The target is an HNH endonuclease signature motif containing protein from Bacillales.

Target sequence: MYSCNFKTFQIAGVYLFPLADVKTANAMGFSPNMTLFTKEGREMIHKKLLPDIQREVGILMKSTLPNRSVEYMDNRISRYSMKMGKCEVTGMELSASNVHCHHYVPLSQGGSDQFNNLRIIHKDVHQLIHTKAKKMIDELMRRLQLTGKMIEKVNRFREKCKLEAI

Starting minibinder sequence: MEEIIERLIKKYIDEYYPFAENAEEAMYVVYAKVMMELGPDIMKKYSPVFLELFAKAYKEKEAEEANQ

A model of the two together, with the target as the first chain:
């Protein structure tokens, strides 16, 4: 979790920085001209988008999490891919180093590792969902610069964790 | 190889269609799943074929769901 090798590995290459480094090589995600339903759009997707998907998924597949089920590990990759590597709360681009796969209904409350109970979020958003400390809440709110709609999303997650709205 | 890719595309469209907000989300997850099964080298070689087959299969799925 605080692996020096992981951080050093990411700093030495494109994968070691936030998705901003991926943006210089066309970040994961569709641009307006990348429609699936024209030949030209598919050519753009093939040339510009699919190499990035392949790279980011490959990195995530190599990131092992001890004590997690095969179902969780597989569904984490599927959810990350479906959401185009973006935080489901903030829309910010994520990397393997700052992504967190959150249980919408916590395991302690009967939640599962099924695909529809998983959400891909930034690690700081995950901390904001679970913290009770007002000082930490204030710091994370400032750091993340959340909009009202993003705060509503966080509060829905906090409600499932039986925590007070922020 | 195309038949295998097409079969996997239809399988994963059926699995993820209820959760994808649009064709792009579905394409992303289906591509990742097919790549995990066949490997990155095969998918790199067949990605133009994948995209064409996916676009066709997704339109068929939309039509099927519209008619129930």
């Amino acid at each position: 979790m605080y692996s020096c090798n992981f951080k050093t590995f990411q700093i030495a290459g494109v994968y070691l920085f936030p998705l901003a480094d991926v943006k210089t090589a066309n970040a994961m995600g569709f641009s307006p001209n990348m429609t699936l339903f024209t030949k030209e759009g598919r050519e753009m997707i093939h040339k510009k988008l699919l190499p990035d998907i392949q790279r980011e998924v490959g990195i995530l597949m190599k990131s092992t999490l001890p004590n997690r089920s095969v179902e969780y590990m597989d569904n984490r990759i599927s959810r990350y891919s479906m959401k185009m590597g973006k935080c489901e709360v903030t829309g910010m681009e994520l990397s393997a180093s700052n992504v967190h796969c959150h249980h919408y209904v916590p395991l302690s409350q009967g939640g599962s590792d099924q695909f529809n109970n998983l959400r891909i979020i930034h690690k700081d958003v995950h901390q904001l969902i679970h913290t009770k400390a007002k000082k930490m809440i204030d710091e994370l709110m400032r750091r993340l610069q959340l909009t009202g709609k993003m705060i509503e999303k966080v509060n829905r997650f906090r409600e499932k964790c039986k925590l007070e709205a922020i | 190889m195309e038949e295998i890719i097409e079969r996997l595309i239809k399988k994963y469209i059926d699995e993820y269609y209820p959760f994808a907000e649009n064709a792009e989300e579905a394409m992303y997850v289906v591509y990742a799943k097919v790549m995990m099964e066949l490997g990155p080298d095969i998918m790199k070689k067949y990605s133009p074929v994948f995209l064409e087959l996916f676009a066709k299969a997704y339109k068929e799925k939309e039509a099927e769901e519209a008619n129930q």

All structures are computed, and each effect described reflects the score of a predicted interface rather than a measurement.

The first candidate combines the swaps Y28→G and P40→Q. In the starting binder, Y28 on helix 2 lies against target M28, F30, L49, I53, S81 and M84, while P40 on helix 3 touches target Q54 and hydrogen-bonds to it through the backbone. The modelled interface improves, and this candidate becomes the parent sequence. G28 makes a backbone hydrogen bond to target S81, and Q40 adds a bond to the backbone of target Q54. These bonds may outweigh the lost aromatic contacts, although neither swap can be credited alone.

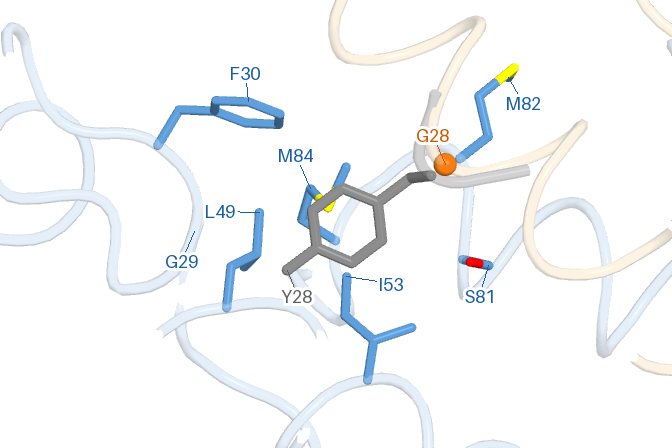
Y28→G, with the old side chain in gray, the new residue in orange and target residues, including F30, I53 and S81, in blue. Here and below, any dashes link polar atoms that lie close in one sampled model; only those that persist from model to model count as bonds in the text.

The next candidate carries A23→Y and Y31→N, both on helix 2, where A23 meets target F37 and Y31 meets target L50. Predicted affinity is essentially unchanged, so neither swap is kept. Y23 spans target L36 and F37, whereas N31 only grazes L50 and Q54. A gain at one site may offset a loss at the other.

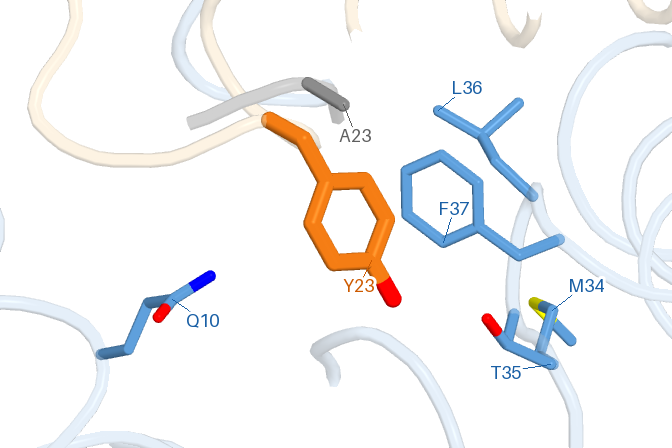
A23→Y beside target M34, L36 and F37.

G28→F and P48→D replace the glycine bonded to target S81 and a helix 3 proline resting on target H46. By the score, the candidate is level with the parent sequence, which stands. F28 trades the hydrogen bond for nonpolar contact with target L49, L50, I53 and M84, plausibly an even exchange. D48 stays against target H46 and hydrogen-bonds to it.

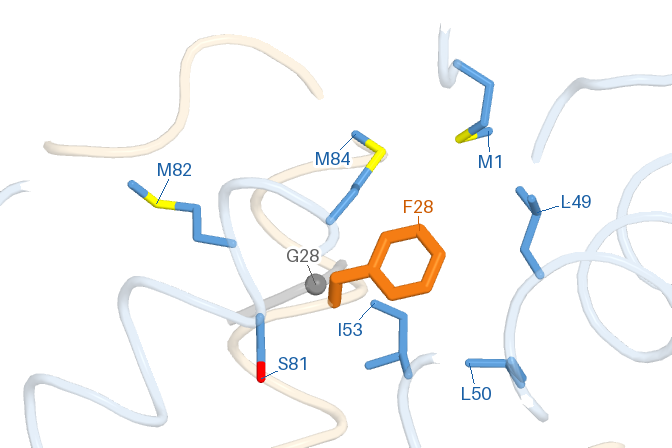
G28→F among target L49, L50, I53 and M84.

A23→G and K59→R alter two binder residues that approach target F37 from helices 2 and 3. The predicted effect is neutral. G23 has only marginal contact with target L36, but R59 still reaches F37, and binder Y58 joins it there. Helix 3 may thus make up for the missing methyl group.

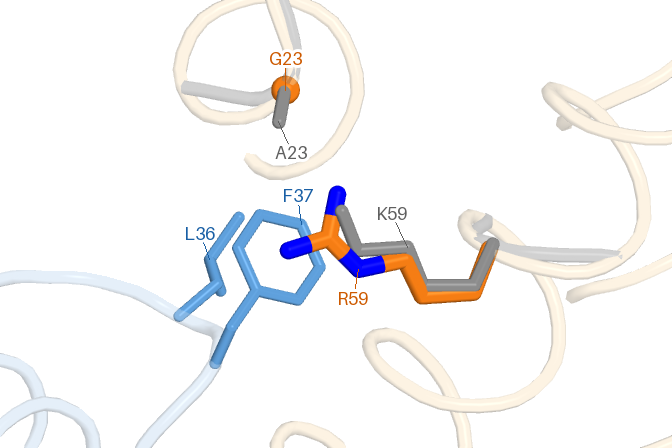
A23→G and K59→R near target L36 and F37.

In the candidate pairing E21→A with L51→N, the loop residue E21 has no steady partner, while L51 on helix 3 sits among target R42, I45, H46 and L50. The pair is predicted to weaken binding. A21 merely brushes target Q10, and N51 retains only target R42, bonding to its backbone. The likelier cause is that a small polar amide cannot replace leucine's broad nonpolar contact.

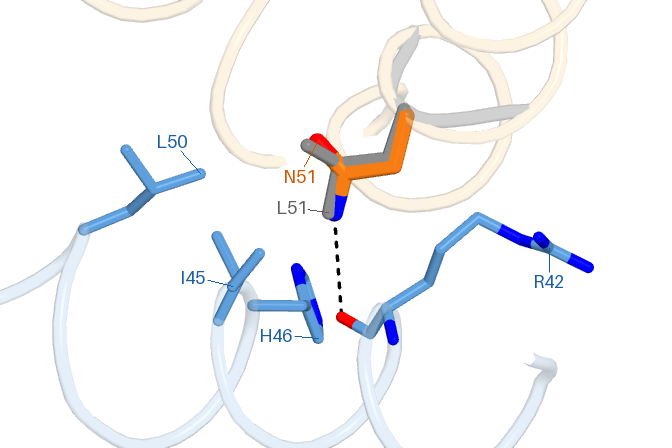
L51→N with target R42, I45, H46 and L50, the old binder overlaid on the new pose.

M27→V shortens a helix 2 side chain that reaches target F30, L36 and L50, and the accompanying P48→T replaces the proline against target H46. This candidate is inferior by the score. V27 touches only target L36, and T48 scarcely reaches H46. Both swaps thin the interface, so either may be responsible.

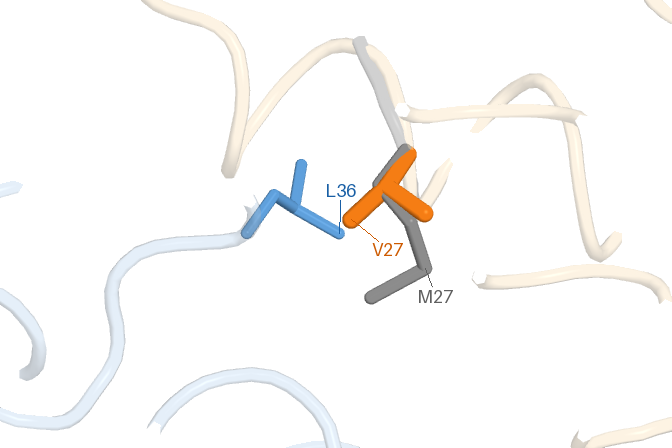
M27→V beside target L36, the old binder overlaid on the new pose.

G28→F is then tested alone, again replacing the glycine bonded to target S81. The modelled interface is neither better nor worse. The ring contacts target F30, L49, L50, I53 and M84, and the hydrogen bond disappears. The site evidently has room for an aromatic ring, which suggests that removing bulk does not by itself explain the first candidate's gain.

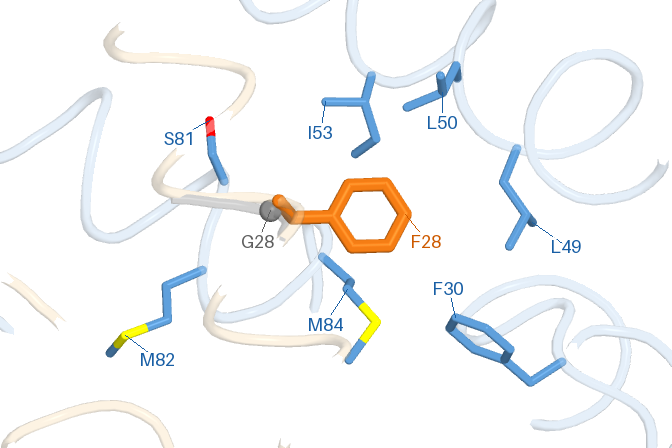
G28→F among target F30, L49, I53 and M84, the old binder overlaid on the new pose.

Two helix 3 swaps follow, L51→K and Y58→S. The leucine occupies the patch formed by target R42, I45, H46 and L50, and the tyrosine lightly touches target F37. Predicted affinity decreases. The binder shifts on the target, leaving K51 in faint contact with target H46 and L49, and S58 with L36 and F37. A positive charge is probably unwelcome in a largely nonpolar site beside an arginine, though the lost ring may contribute.

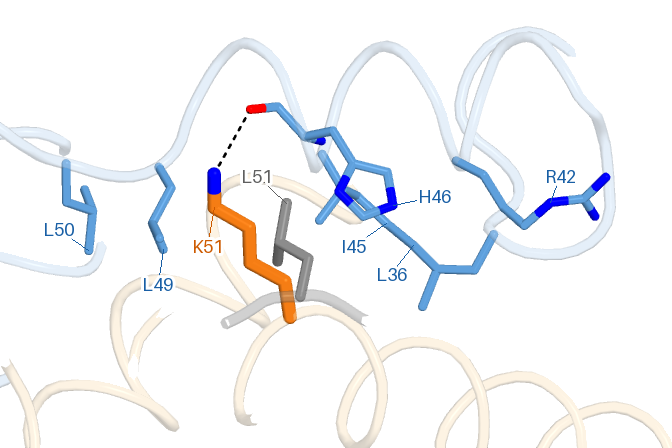
L51→K near target R42, H46, L49 and L50.

M36→V and K59→M change a helix 2 methionine lying against target M61 and I77 and the lysine beside target F37. The score hardly moves. V36 only skims target M61, D74 and I77, while M59 maintains the F37 contact. Binder K33 gains a hydrogen bond to target N75 and a contact with S78, which may compensate for the shorter valine.

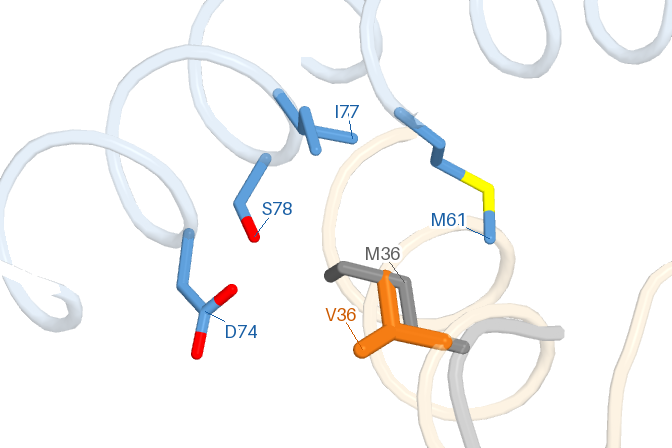
M36→V facing target M61, D74, I77 and S78.

On its own, K59→M removes the charge from the side chain next to target F37. Predicted binding stays much the same. Methionine meets the ring as lysine does, implying that this contact depends on the nonpolar length of the side chain more than on its tip.

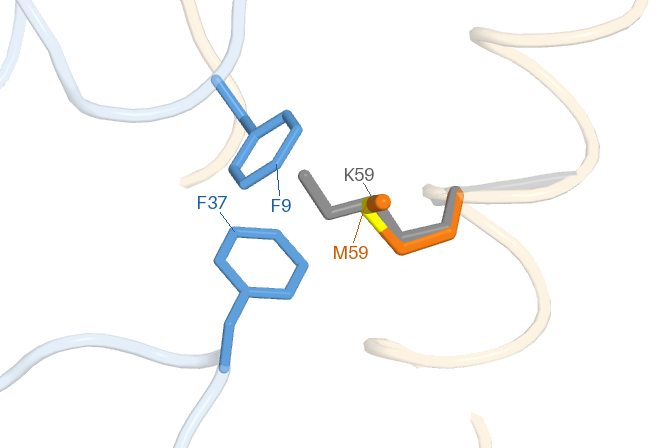
K59→M with target F9 and F37, the old binder overlaid on the new pose.

Another single swap, M27→Y, replaces the methionine that spans target F30, L36 and L50. The modelled interface deteriorates. Y27 keeps L36 and L50 but not F30, and binder Q40 loses its backbone bond to target Q54. The F30 contact also vanishes in neutral candidates, so a better explanation may be that a rigid ring fits less easily here than flexible methionine.

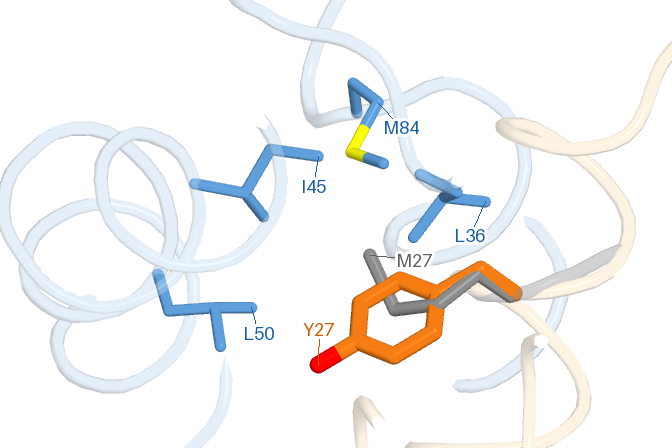
M27→Y among target L36, I45, L50 and M84, the old binder overlaid on the new pose.

F19→Y comes together with E25→H. F19 on helix 1 rests against target F115 and N116, while E25 on helix 2 contacts target M82 and forms a salt bridge with K83. The predicted effect is negative. Both new residues keep the same neighbours, but the salt bridge is gone. Mostly uncharged histidine is a poor partner for lysine and the likelier cause, although the added hydroxyl is not tested separately.

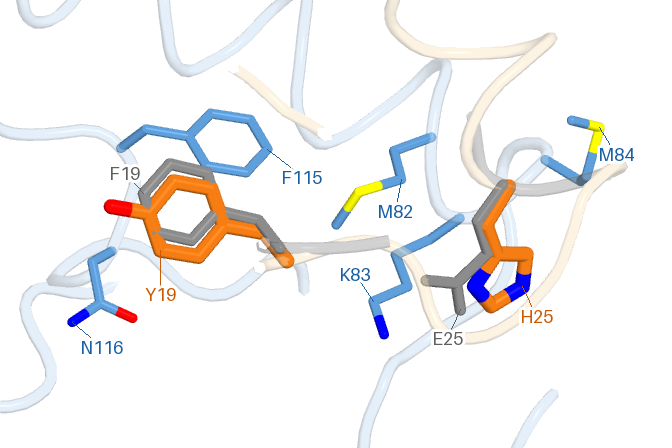
F19→Y and E25→H with target M82, K83, F115 and N116.

M36→F and L51→M exchange one hydrophobic residue for another at two sites, the first facing target M61 and I77, the second target R42, I45, H46 and L50. The candidate is comparable to the parent sequence by the score. F36 lies against target D74 and I77, and M51 preserves all the leucine's partners. Position 51 therefore appears to accept another nonpolar side chain of similar size.

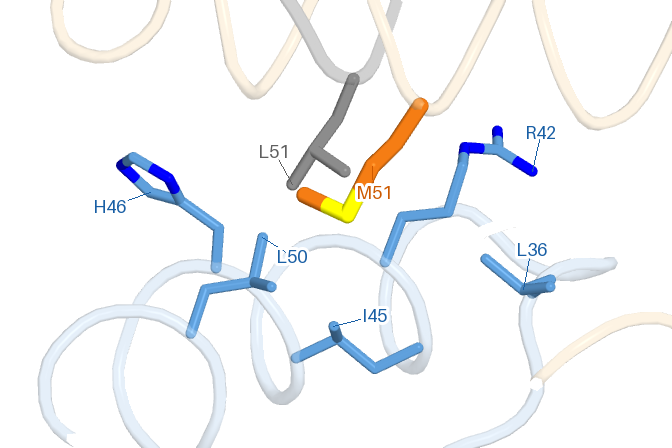
L51→M among target R42, I45, H46 and L50.

The same methionine and leucine, with the same initial contacts, next undergo M36→H and L51→A. Predicted affinity decreases sharply. H36 finds no stable partner, A51 barely reaches target L36 and R42, and binder G28 loses its bond to target S81. Giving up hydrophobic contacts on both helices at once probably accounts for the size of the drop.

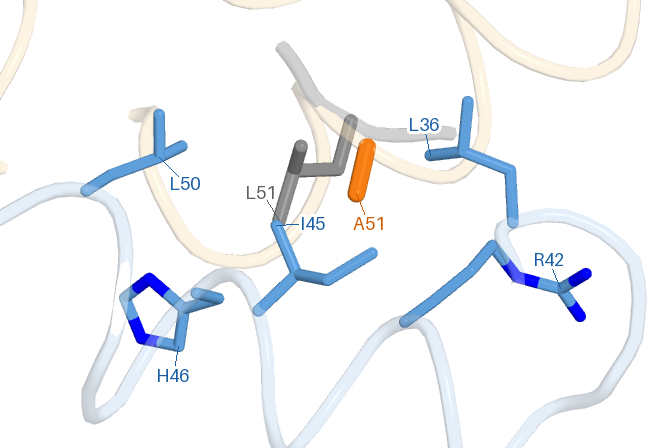
L51→A with target L36, R42, I45 and H46.

E24→L replaces a helix 2 glutamate that lies against target F30. The swap is predicted to strengthen binding, and it joins G28 and Q40 in the new parent sequence. L24 contacts target L36 and I45, while binder M35 and Q40 pick up target M61. As the only swap, it earns the credit, presumably because leucine suits these nonpolar neighbours better than a carboxylate that is costly to shield from water.

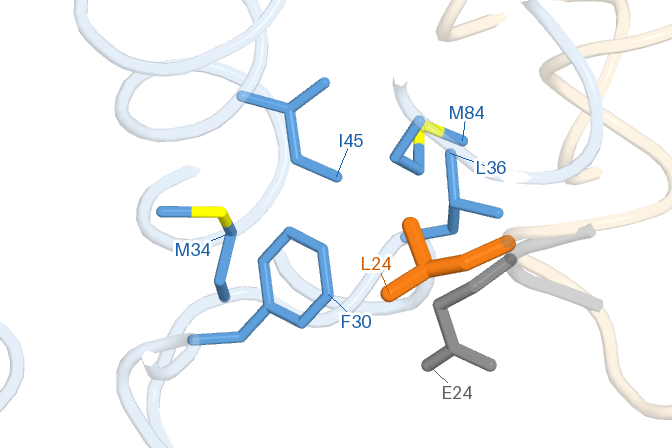
E24→L near target F30, L36 and I45.

On this background, Y16→F removes a hydroxyl from the helix 1 residue touching target F115, and Q40→L replaces the glutamine that contacts target M61 and bonds to the backbone of Q54. There is no appreciable predicted effect, and neither swap is retained. F16 still meets target F115, and L40 leans on Q54 without the hydrogen bond. New nonpolar contacts, such as binder L24 with target F30, may balance that loss.

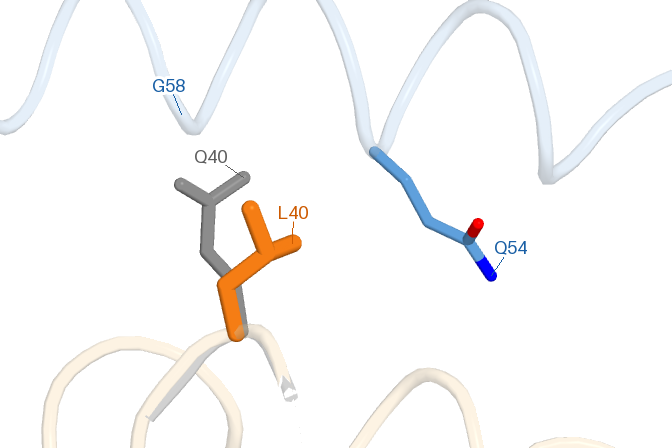
Q40→L beside target Q54 and G58, the old binder overlaid on the new pose.

G28→L puts a branched side chain on the residue whose backbone bonds to target S81. By the score, the result is inferior to the parent sequence. L28 reaches target L49, I53 and M84 but loses the bond, and binder L24 exchanges target L36 for L49 and M84. Since phenylalanine is tolerated in the earlier parent sequence, size alone is an unlikely cause; leucine's shape or competition with L24 may matter more.

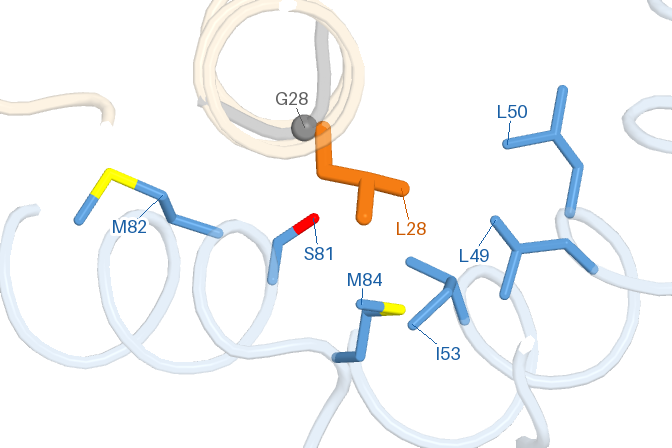
G28→L among target L49, I53, S81 and M84.

E21→V and A23→L alter the loop glutamate, which only grazes target K83, and the alanine against target F37. Together they have a negative predicted effect. V21 has no steady contact, and L23 covers target L36 and F37 while binder L24 loses L36. The adjacent leucines may compete, given that the larger tyrosine is accommodated at position 23 before L24 is present, but the loop swap could equally be responsible.

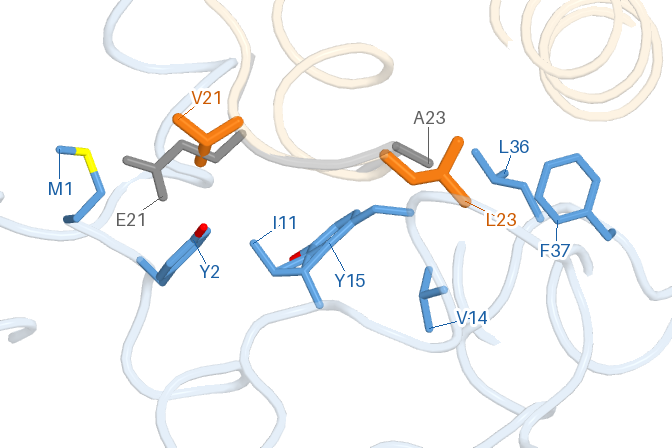
A23→L and E21→V with target residues including L36 and F37, the old binder overlaid on the new pose.

A20→S and F54→Y each add a hydroxyl, one to a loop residue at the edge of target M82, the other to a helix 3 ring against target L36. The modelled interface deteriorates. Both residues keep their partners, so their contacts do not explain the decline.

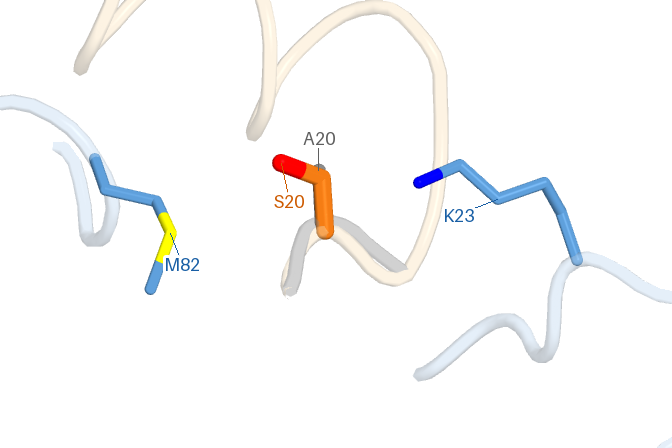
A20→S near target K23 and M82, the old binder overlaid on the new pose.

The best design overall carries E24→L, Y28→G and P40→Q. It is far superior to the starting binder by the score, and its interface is predicted with confidence.

Final sequence: MEEIIERLIKKYIDEYYPFAENALEAMGVVYAKVMMELGQDIMKKYSPVFLELFAKAYKEKEAEEANQ

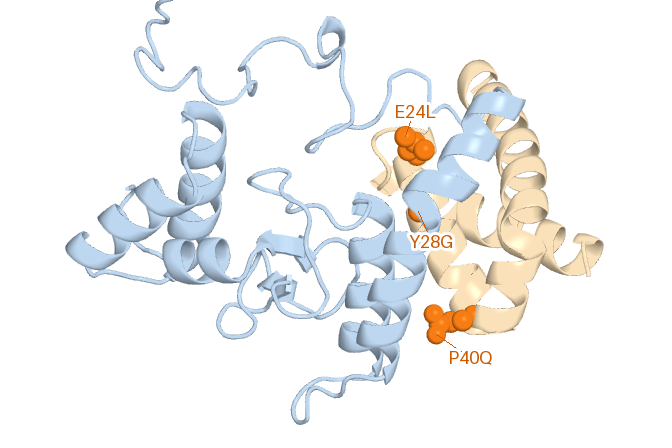
The final complex, with the target in pale blue, the binder in pale orange and the changed side chains as orange spheres.

The predictions favor a largely hydrophobic binder face on helices 2 and 3. Position 51 is best served by leucine or methionine against target R42, I45, H46 and L50, position 24 by leucine against target L36 and I45, and position 27 by methionine between target L36 and L50. Position 36, near target I77, accepts nonpolar residues of several sizes, and position 59 takes various long side chains beside target F37. Aromatic residues at 16 and 19 cover target F115. Among polar contacts, the models favor keeping glutamate at 25 opposite target K83, whereas the hydrogen bonds of binder G28 and Q40 can be traded for suitable nonpolar contacts without clear gain or loss.

The predictions disfavor tyrosine at 27 and, alongside L24, leucine at 28. On the less direct evidence of paired swaps, they also argue against small, polar or charged residues at 51, especially alanine combined with histidine at 36, as well as against shortening residue 27 or removing the charge at 25.